# Designing a minibinder against a YolD-like protein

The target is a YolD-like protein from Dialister: MPDRKRTAQFMPFNGLRGYAEQVTAAQIRRAARREITEDRARALNDALLELEKGDTVAITYFTGNDYACTHTTIVEVDPVYRRLRTEDGIIRFKDLWDVVCE

The starting binder has 84 residues: HITLTLLERRVYEYNGTRLELGLLEVDEDGVEDEFVLAFLFPEGSDEVIIEITDNGITFTFIITKEDYESLDNAEEVMEFLYNQ

This is the structural model for those sequences.
């Protein structure tokens, strides 16, 4: 809320040249998450169901700003709390884009 | 520390089978998230089918009606499923 105008309201915000562009840029960062299609979700579901402890995988996931890929080993697939536990940390199902066994 | 909040509930009945859907908000140490917890009660069955859906990823669990009735809230259900 305060950062809509950066609390510096010395000009009407609708008359500030470039204001719309800055709002759009902020929204782009917030909208960096890819939309999961039904086909993508089904592929993730199938991949998760086949995982076993000790599997070596490449995981593509949302970091909070963009997507990264990590190569790691599966510790546990937790379908109740919706987490993929790996030797390098926990990745939420909500953040998954792709999981590939290597 | 995990907190569950029921945001929305829908109940449907079709051919004697009842379906309850709950949209739940999870707050884990200040990180908020949402998921769907669904219960299906097949007519004439002593089983309850439970589906957990997040980001389109769905896992299905089956428990007895007796076990289901011993659980008082969504948190107890989740913990029961986790401990198998």
């Amino acid at each position: 809320m305060p950062d809509r105008k950066r609390t510096a309201q010395f000009m009407p915000f609708n008359g500030l040249r470039g204001y719309a562009e800055q709002v759009t840029a902020a929204q782009i960062r917030r909208a960096a998450r890819r939309e999961i299609t039904e086909d993508r979700a089904r592929a993730l579901n199938d991949a998760l169901l086949e995982l076993e402890k000790g599997d070596t995988v490449a995981i593509t996931y949302f970091t909070g700003n963009d997507y990264a890929c990590t190569h790691t080993t599966i510790v546990e697939v937790d379908p109740v709390y919706r987490r993929l536990r790996t030797e390098d940390g926990i990745i939420r199902f909500k953040d998954l884009w792709d999981v590939v066994c290597e | 520390h995990i907190t569950l909040t029921l945001l929305e509930r829908r109940v449907y009945e079709y051919n004697g089978t009842r379906l309850e859907l709950g949209l739940l908000e999870v707050d884990e140490d200040g990180v908020e998230d949402e998921f769907v917890l669904a219960f299906l009660f097949p007519e004439g069955s002593d089983e309850v089918i439970i589906e957990i859906t997040d980001n389109g990823i769905t896992f299905t669990f089956i428990i007895t009606k007796e076990d289901y009735e011993s659980l008082d809230n969504a948190e107890e259900v989740m913990e029961f499923l986790y401990n198998q």

The target site has a hydrophobic patch formed by L44, L48, L49 and F93 on its helices and by P79, V80 and Y81 in a loop. Nearby lie the positively charged R82, R83, R92 and K94. The binder faces this surface mainly with its strands and second helix.

All structures and outcomes here are computed predictions, with no experiment to confirm them. Each trial changes the parent sequence, meaning the best design so far, and is compared with it.

## Trial 1: E66A

E66A removes a negative charge from the binder's first helix, where E66 has no steady contact with the target. If it is applied, binding is predicted to go down.

The variant cannot be placed on the target with confidence, and the contacts do not explain why. The starting design remains the parent sequence.

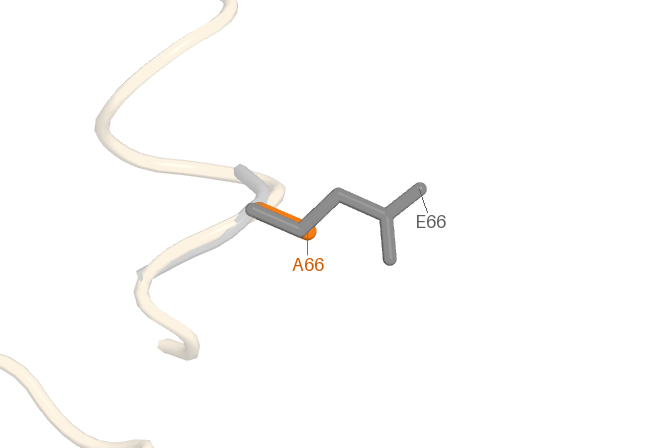
E66A laid onto the parent pose, with the old side chain gray and the new one orange; target residues, blue in these close-ups, are too distant to appear. Dashes in these pictures mark polar contacts in a single prediction; the text follows the consensus of the predictions, so the two can differ.

## Trial 2: D33S

Binder D33, in the third strand, forms salt bridges with target R92 and K94 and rests against K94. The predicted outcome of D33S is a less stable complex.

No reliable pose emerges. Serine can form hydrogen bonds but has no charge, so it is probably a poor substitute beside two basic residues. D33 stays.

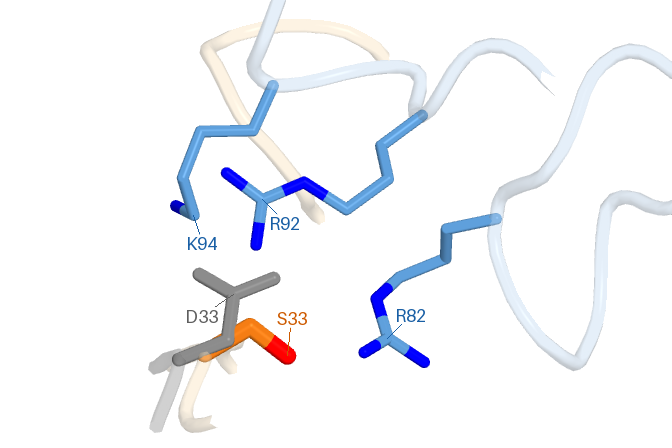
D33S laid onto the parent pose, with target R82, R92 and K94.

## Trial 3: E34W, F59D and E79P

Binder F59, in the fifth strand, packs against target L48, L49, P79 and F93. Binder E34 only grazes target K94, and binder E79 grazes target Y81. If E34W, F59D and E79P are introduced, binding is expected to weaken.

The binding mode becomes uncertain. Aspartate would put a charge into a hydrophobic patch, while proline could disrupt the binder's second helix. Neither effect is isolated, and all three changes are dropped.

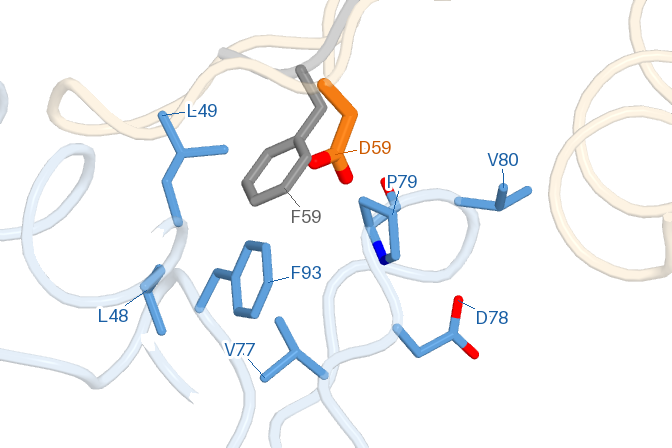
F59D laid onto the parent pose, with target L48, L49, V77, D78, P79, V80 and F93.

## Trial 4: D54R

D54R reverses a charge in the binder's fourth strand, where D54 lies against target R82 and forms salt bridges with R82 and K94. The predicted binding outlook is negative.

The variant has no dependable placement. Arginine would likely replace two attractions with repulsion, so the parent sequence keeps D54.

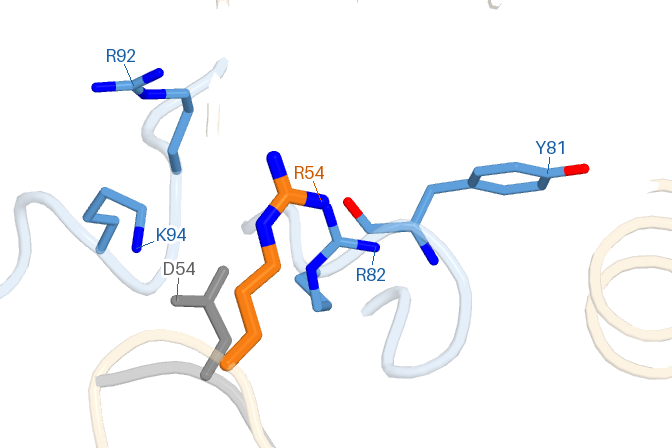
D54R laid onto the parent pose, with target Y81, R82, R92 and K94.

## Trial 5: I52L, N55G and M78L

Binder I52 packs against target V80 and R82, and binder M78 against target V80 and Y81. The binder's loop residue N55 brushes target I36, A41 and K94. With I52L, N55G and M78L applied, predicted binding goes down.

No clear pose is found. The leucines preserve hydrophobic character but alter shape, and glycine loosens the backbone. Any of these could matter, and none is kept.

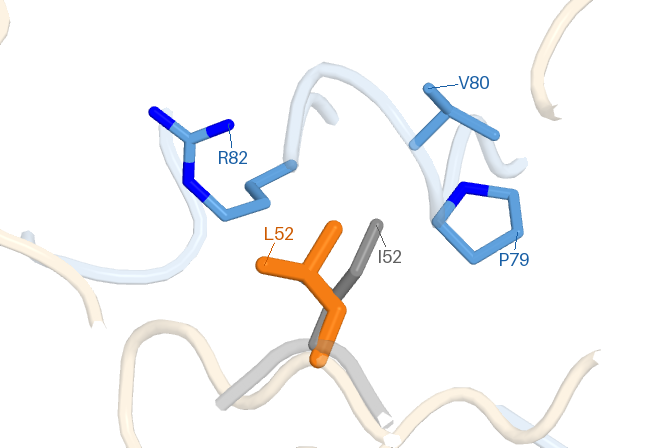
I52L laid onto the parent pose, with target P79, V80 and R82.

## Trial 6: I57V

Binder I57, in the fifth strand, sits against target L44, L48 and F93. I57V is predicted to destabilize the complex.

Its position on the target is unresolved. Valine is just one carbon smaller, which suggests that this patch needs the full reach of isoleucine. I57 is retained.

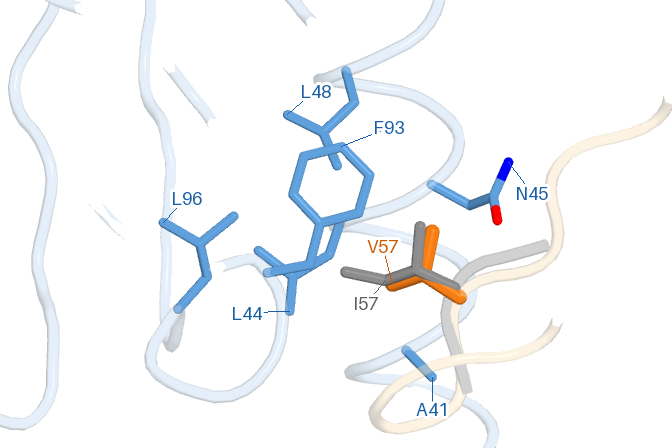
I57V laid onto the parent pose, with target A41, L44, N45, L48, F93 and L96.

## Trial 7: F35R

Binder F35, in the third strand, lies against target R82. If F35R is introduced, modelled binding to the target weakens.

The variant does not dock convincingly. An aromatic ring can stack favorably with arginine, whereas a second arginine would probably add repulsion to an already positive area. F35 stays.

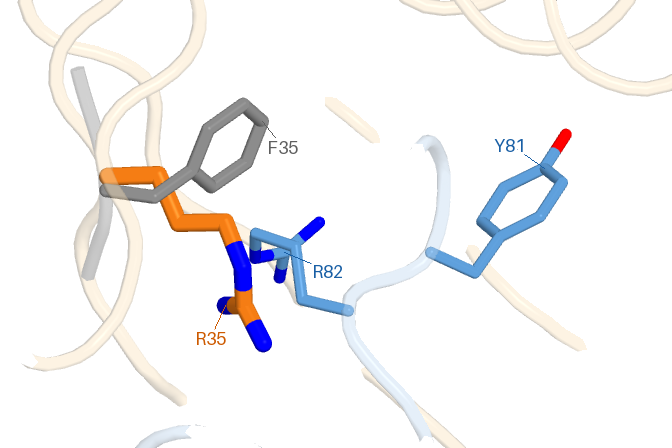
F35R laid onto the parent pose, with target Y81 and R82.

## Trial 8: F35M, I57A and F61I

Binder F35 contacts target R82, I57 meets target L44, L48 and F93, and F61 covers target P79 and V80. For F35M, I57A and F61I together, the computed binding outlook is negative.

The pose is uncertain. Shrinking I57 further fits the valine result, but two aromatic rings also disappear, so the cause cannot be assigned. The parent sequence is unchanged.

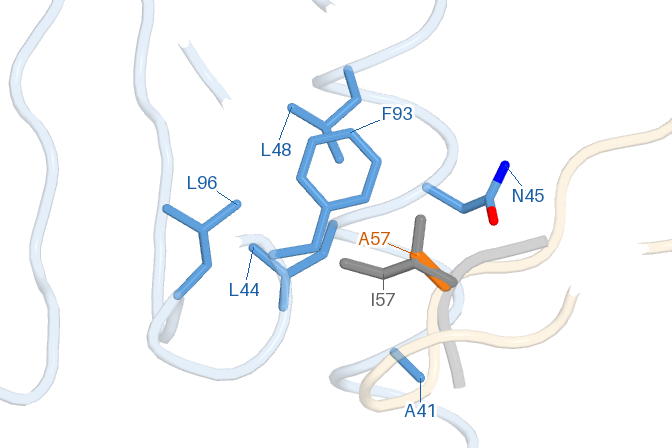
I57A laid onto the parent pose, with target A41, L44, N45, L48, F93 and L96.

## Trial 9: L81A

Binder L81, in the second helix, packs against target V80. If L81A is applied, binding is expected to go down.

No trustworthy arrangement appears. Alanine suits a helix but is probably too short to help enclose V80, and the change is discarded.

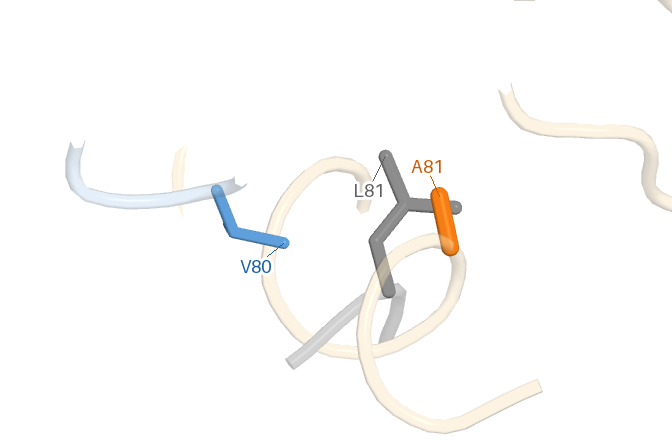
L81A laid onto the parent pose, with target V80.

## Trial 10: V26D

Binder V26, in the second strand, makes only glancing contact with target R82. The modelled outcome of V26D is a destabilized complex.

Although an acid near arginine sounds attractive, the variant has no settled pose. Aspartate is a poorer strand former than valine and may disturb the binder itself, something its target contacts cannot establish. V26 remains.

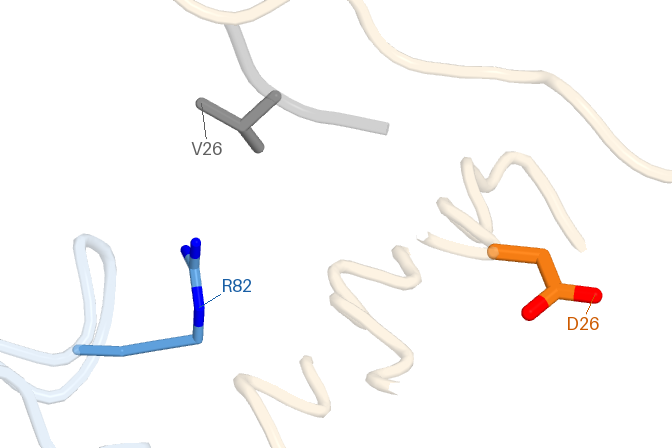
V26D laid onto the parent pose, with target R82.

## Trial 11: M78K

Binder M78 reaches from the second helix to target V80 and Y81. If M78K is introduced, binding is predicted to weaken.

Its placement is unreliable. Lysine has a similar length, but its charged tip probably fits badly against these nonpolar surfaces. M78 is kept.

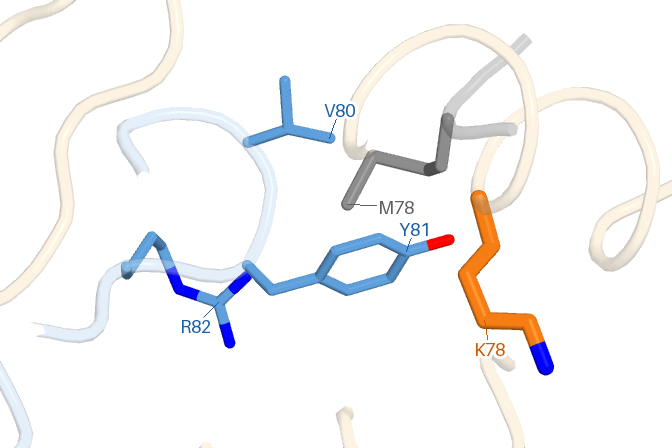
M78K laid onto the parent pose, with target V80, Y81 and R82.

## Trial 12: E28Q

Binder E28, in a loop, forms a salt bridge with target R83. The predicted binding outlook for E28Q is negative.

No well-defined complex results. Glutamine nearly preserves the shape, making the lost charge the likely cause. E28 stays.

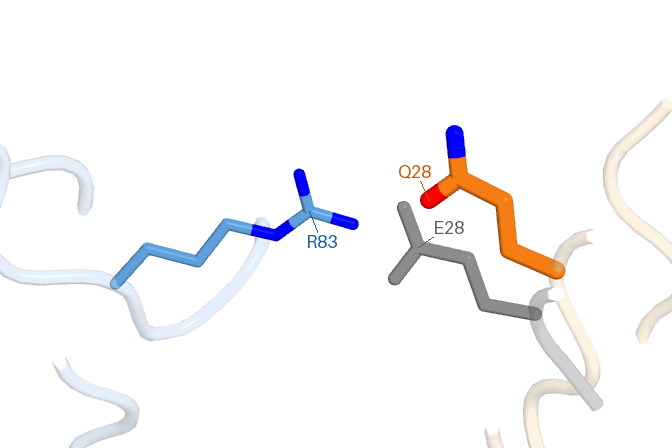
E28Q laid onto the parent pose, with target R83.

## Trial 13: E28A, L81Q and Y82T

Binder E28 pairs with target R83. In the binder's second helix, L81 touches target V80, and Y82 lies against target D78, V80 and Y81. Applying E28A, L81Q and Y82T lowers predicted binding.

The pose is doubtful. The set removes a charge, makes a hydrophobic contact polar and loses a broad ring. Each could contribute, and all are dropped.

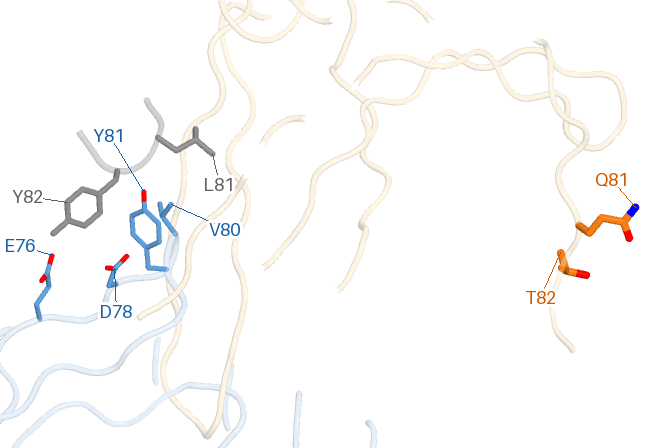
Y82T and L81Q laid onto the parent pose, with target E76, D78, V80 and Y81.

## Trial 14: V31D

Binder V31, in the third strand, just reaches target R92. V31D is predicted to stabilize the complex greatly.

D31 forms a salt bridge with R92, the pose shifts, and binder D33 switches its bridge from R92 to target R82. The added acid probably lets the strand engage the basic cluster more fully. Trial 10 made the same substitution near another arginine, so placement seems to matter as much as charge. This variant becomes the parent sequence.

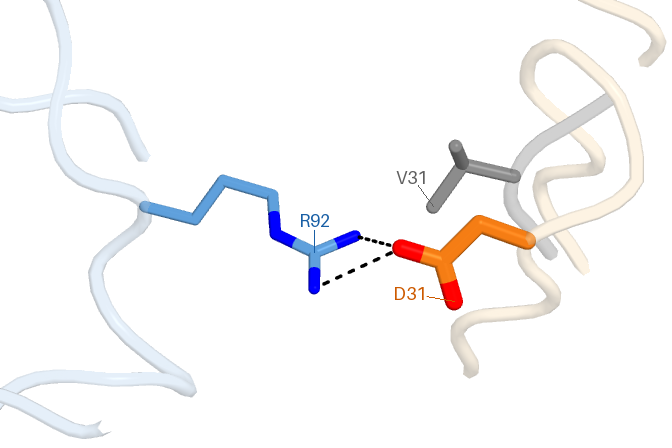
V31D beside target R92, with the old binder laid onto the new pose.

## Trial 15: N15D, D72S and E79D

The binder's loop residues N15 and D72 have no steady target contact, and its helical E79 only skims target Y81. If N15D, D72S and E79D are introduced, binding is expected to improve greatly.

The new side chains make no more contact than the old, but the pose shifts again. Binder E25 gains a salt bridge with target R82, and binder N55 now packs against target F93 and hydrogen-bonds to its backbone. The bridges from binder D31 to target R92 and from binder D33 to target K94 are lost.

The benefit appears indirect and cannot be credited to any one change. All three join V31D in the parent sequence.

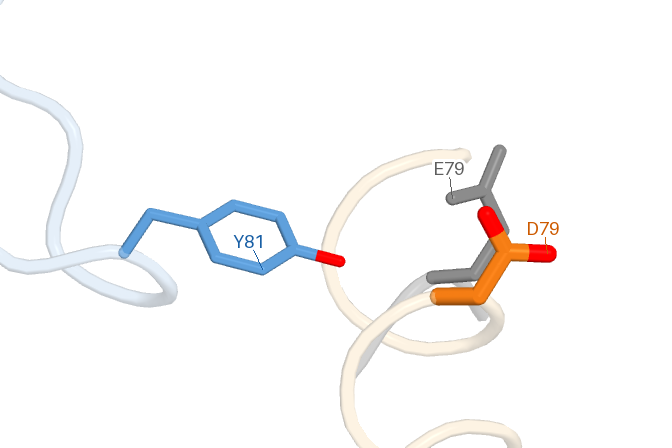
E79D beside target Y81.

## Trial 16: E25A

Binder E25, in the second strand, now forms salt bridges with target R82 and R83. For E25A, the predicted binding outlook is strongly negative.

The variant loses any clear placement. Alanine can make neither bridge, which suggests that this glutamate anchors the current pose. E25 is retained.

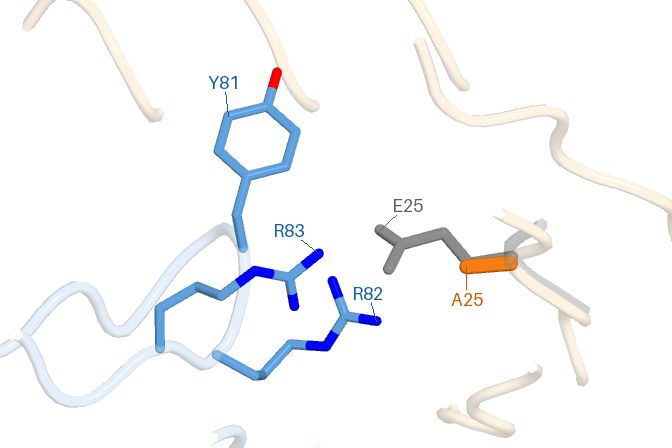
E25A laid onto the parent pose, with target Y81, R82 and R83.

## Trial 17: E25D, D31E and N55M

Binder E25 bridges target R82 and R83, while D31 now only brushes target R92. Binder N55 packs against target I36, F93 and K94 and hydrogen-bonds to the backbone of F93 and L96. With E25D, D31E and N55M applied, computed binding goes down sharply.

No credible pose is found. Both acids keep their charge but alter their reach, and methionine lacks asparagine's amide. A shortened residue 25 might miss its arginines, though this is not tested alone. The parent sequence stands.

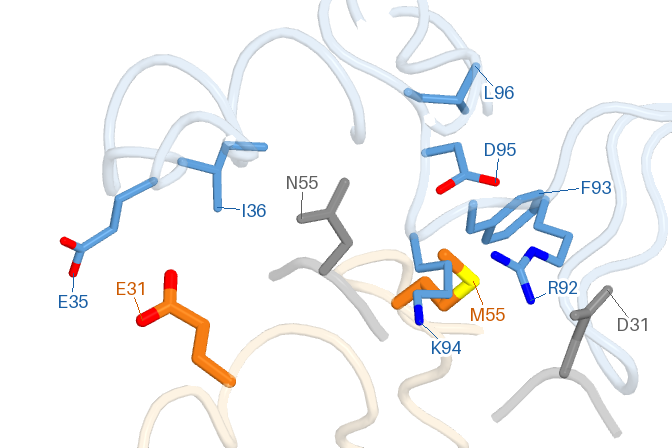
N55M and D31E laid onto the parent pose, with target E35, I36, R92, F93, K94, D95 and L96.

## Trial 18: N55G

N55G removes the binder side chain that lies against target I36, F93 and K94, at the residue that hydrogen-bonds to the F93 and L96 backbone. It is predicted to leave the stability of the complex about unchanged.

The pose shifts, and G55 only grazes target I36 and A41. The many contacts of N55 thus seem dispensable, perhaps because glycine lets the loop adjust. This hints that the leucines mattered more in trial 5, although the parent sequence differed there. With no clear gain, N55 stays.

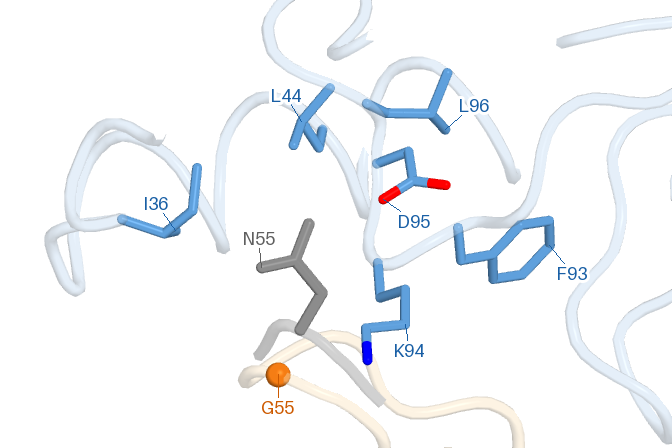
N55G with target I36, L44, F93, K94, D95 and L96.

## The final design

The best design comes from trial 15 and carries N15D, V31D, D72S and E79D. Its modelled interface is confident, and its predicted binding is far better than that of the starting design.

Its sequence is: HITLTLLERRVYEYDGTRLELGLLEVDEDGDEDEFVLAFLFPEGSDEVIIEITDNGITFTFIITKEDYESLSNAEEVMDFLYNQ

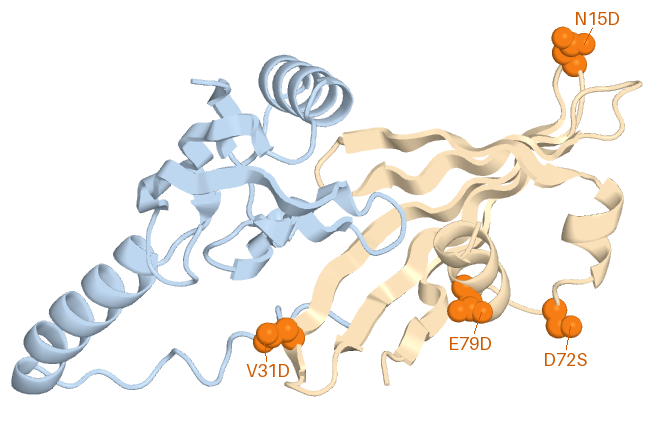
The final complex, with the target pale blue, the binder pale orange and the side chains that differ from the start as orange spheres.

## What this target wants from a binder

The predictions favor full-sized hydrophobic side chains over the nonpolar patch. Binder I57 and F59 cover the area around target L48 and F93, while I52, F61, M78, L81 and Y82 surround target V80. Single changes support keeping I57, M78 and L81; the others were changed only in groups. The starting design also appears fragile, since even the remote E66A unsettles it, so losses against it deserve cautious reading.

Facing the basic cluster, the predictions favor well-placed acids and an aromatic ring. In the final pose, binder E25 pairs with target R82 and R83, D33 and D54 pair with R82, and F35 rests against it. Aspartate at binder position 31 brings a large predicted gain, although its salt bridge does not persist, and E28 appears useful in the starting pose. Position 55 tolerates asparagine or glycine.

The predictions argue against shrinking the hydrophobic contacts or putting charges among them, neutralizing the paired acids, placing arginine opposite target R82, and adding an acid at binder position 26 merely because an arginine is near.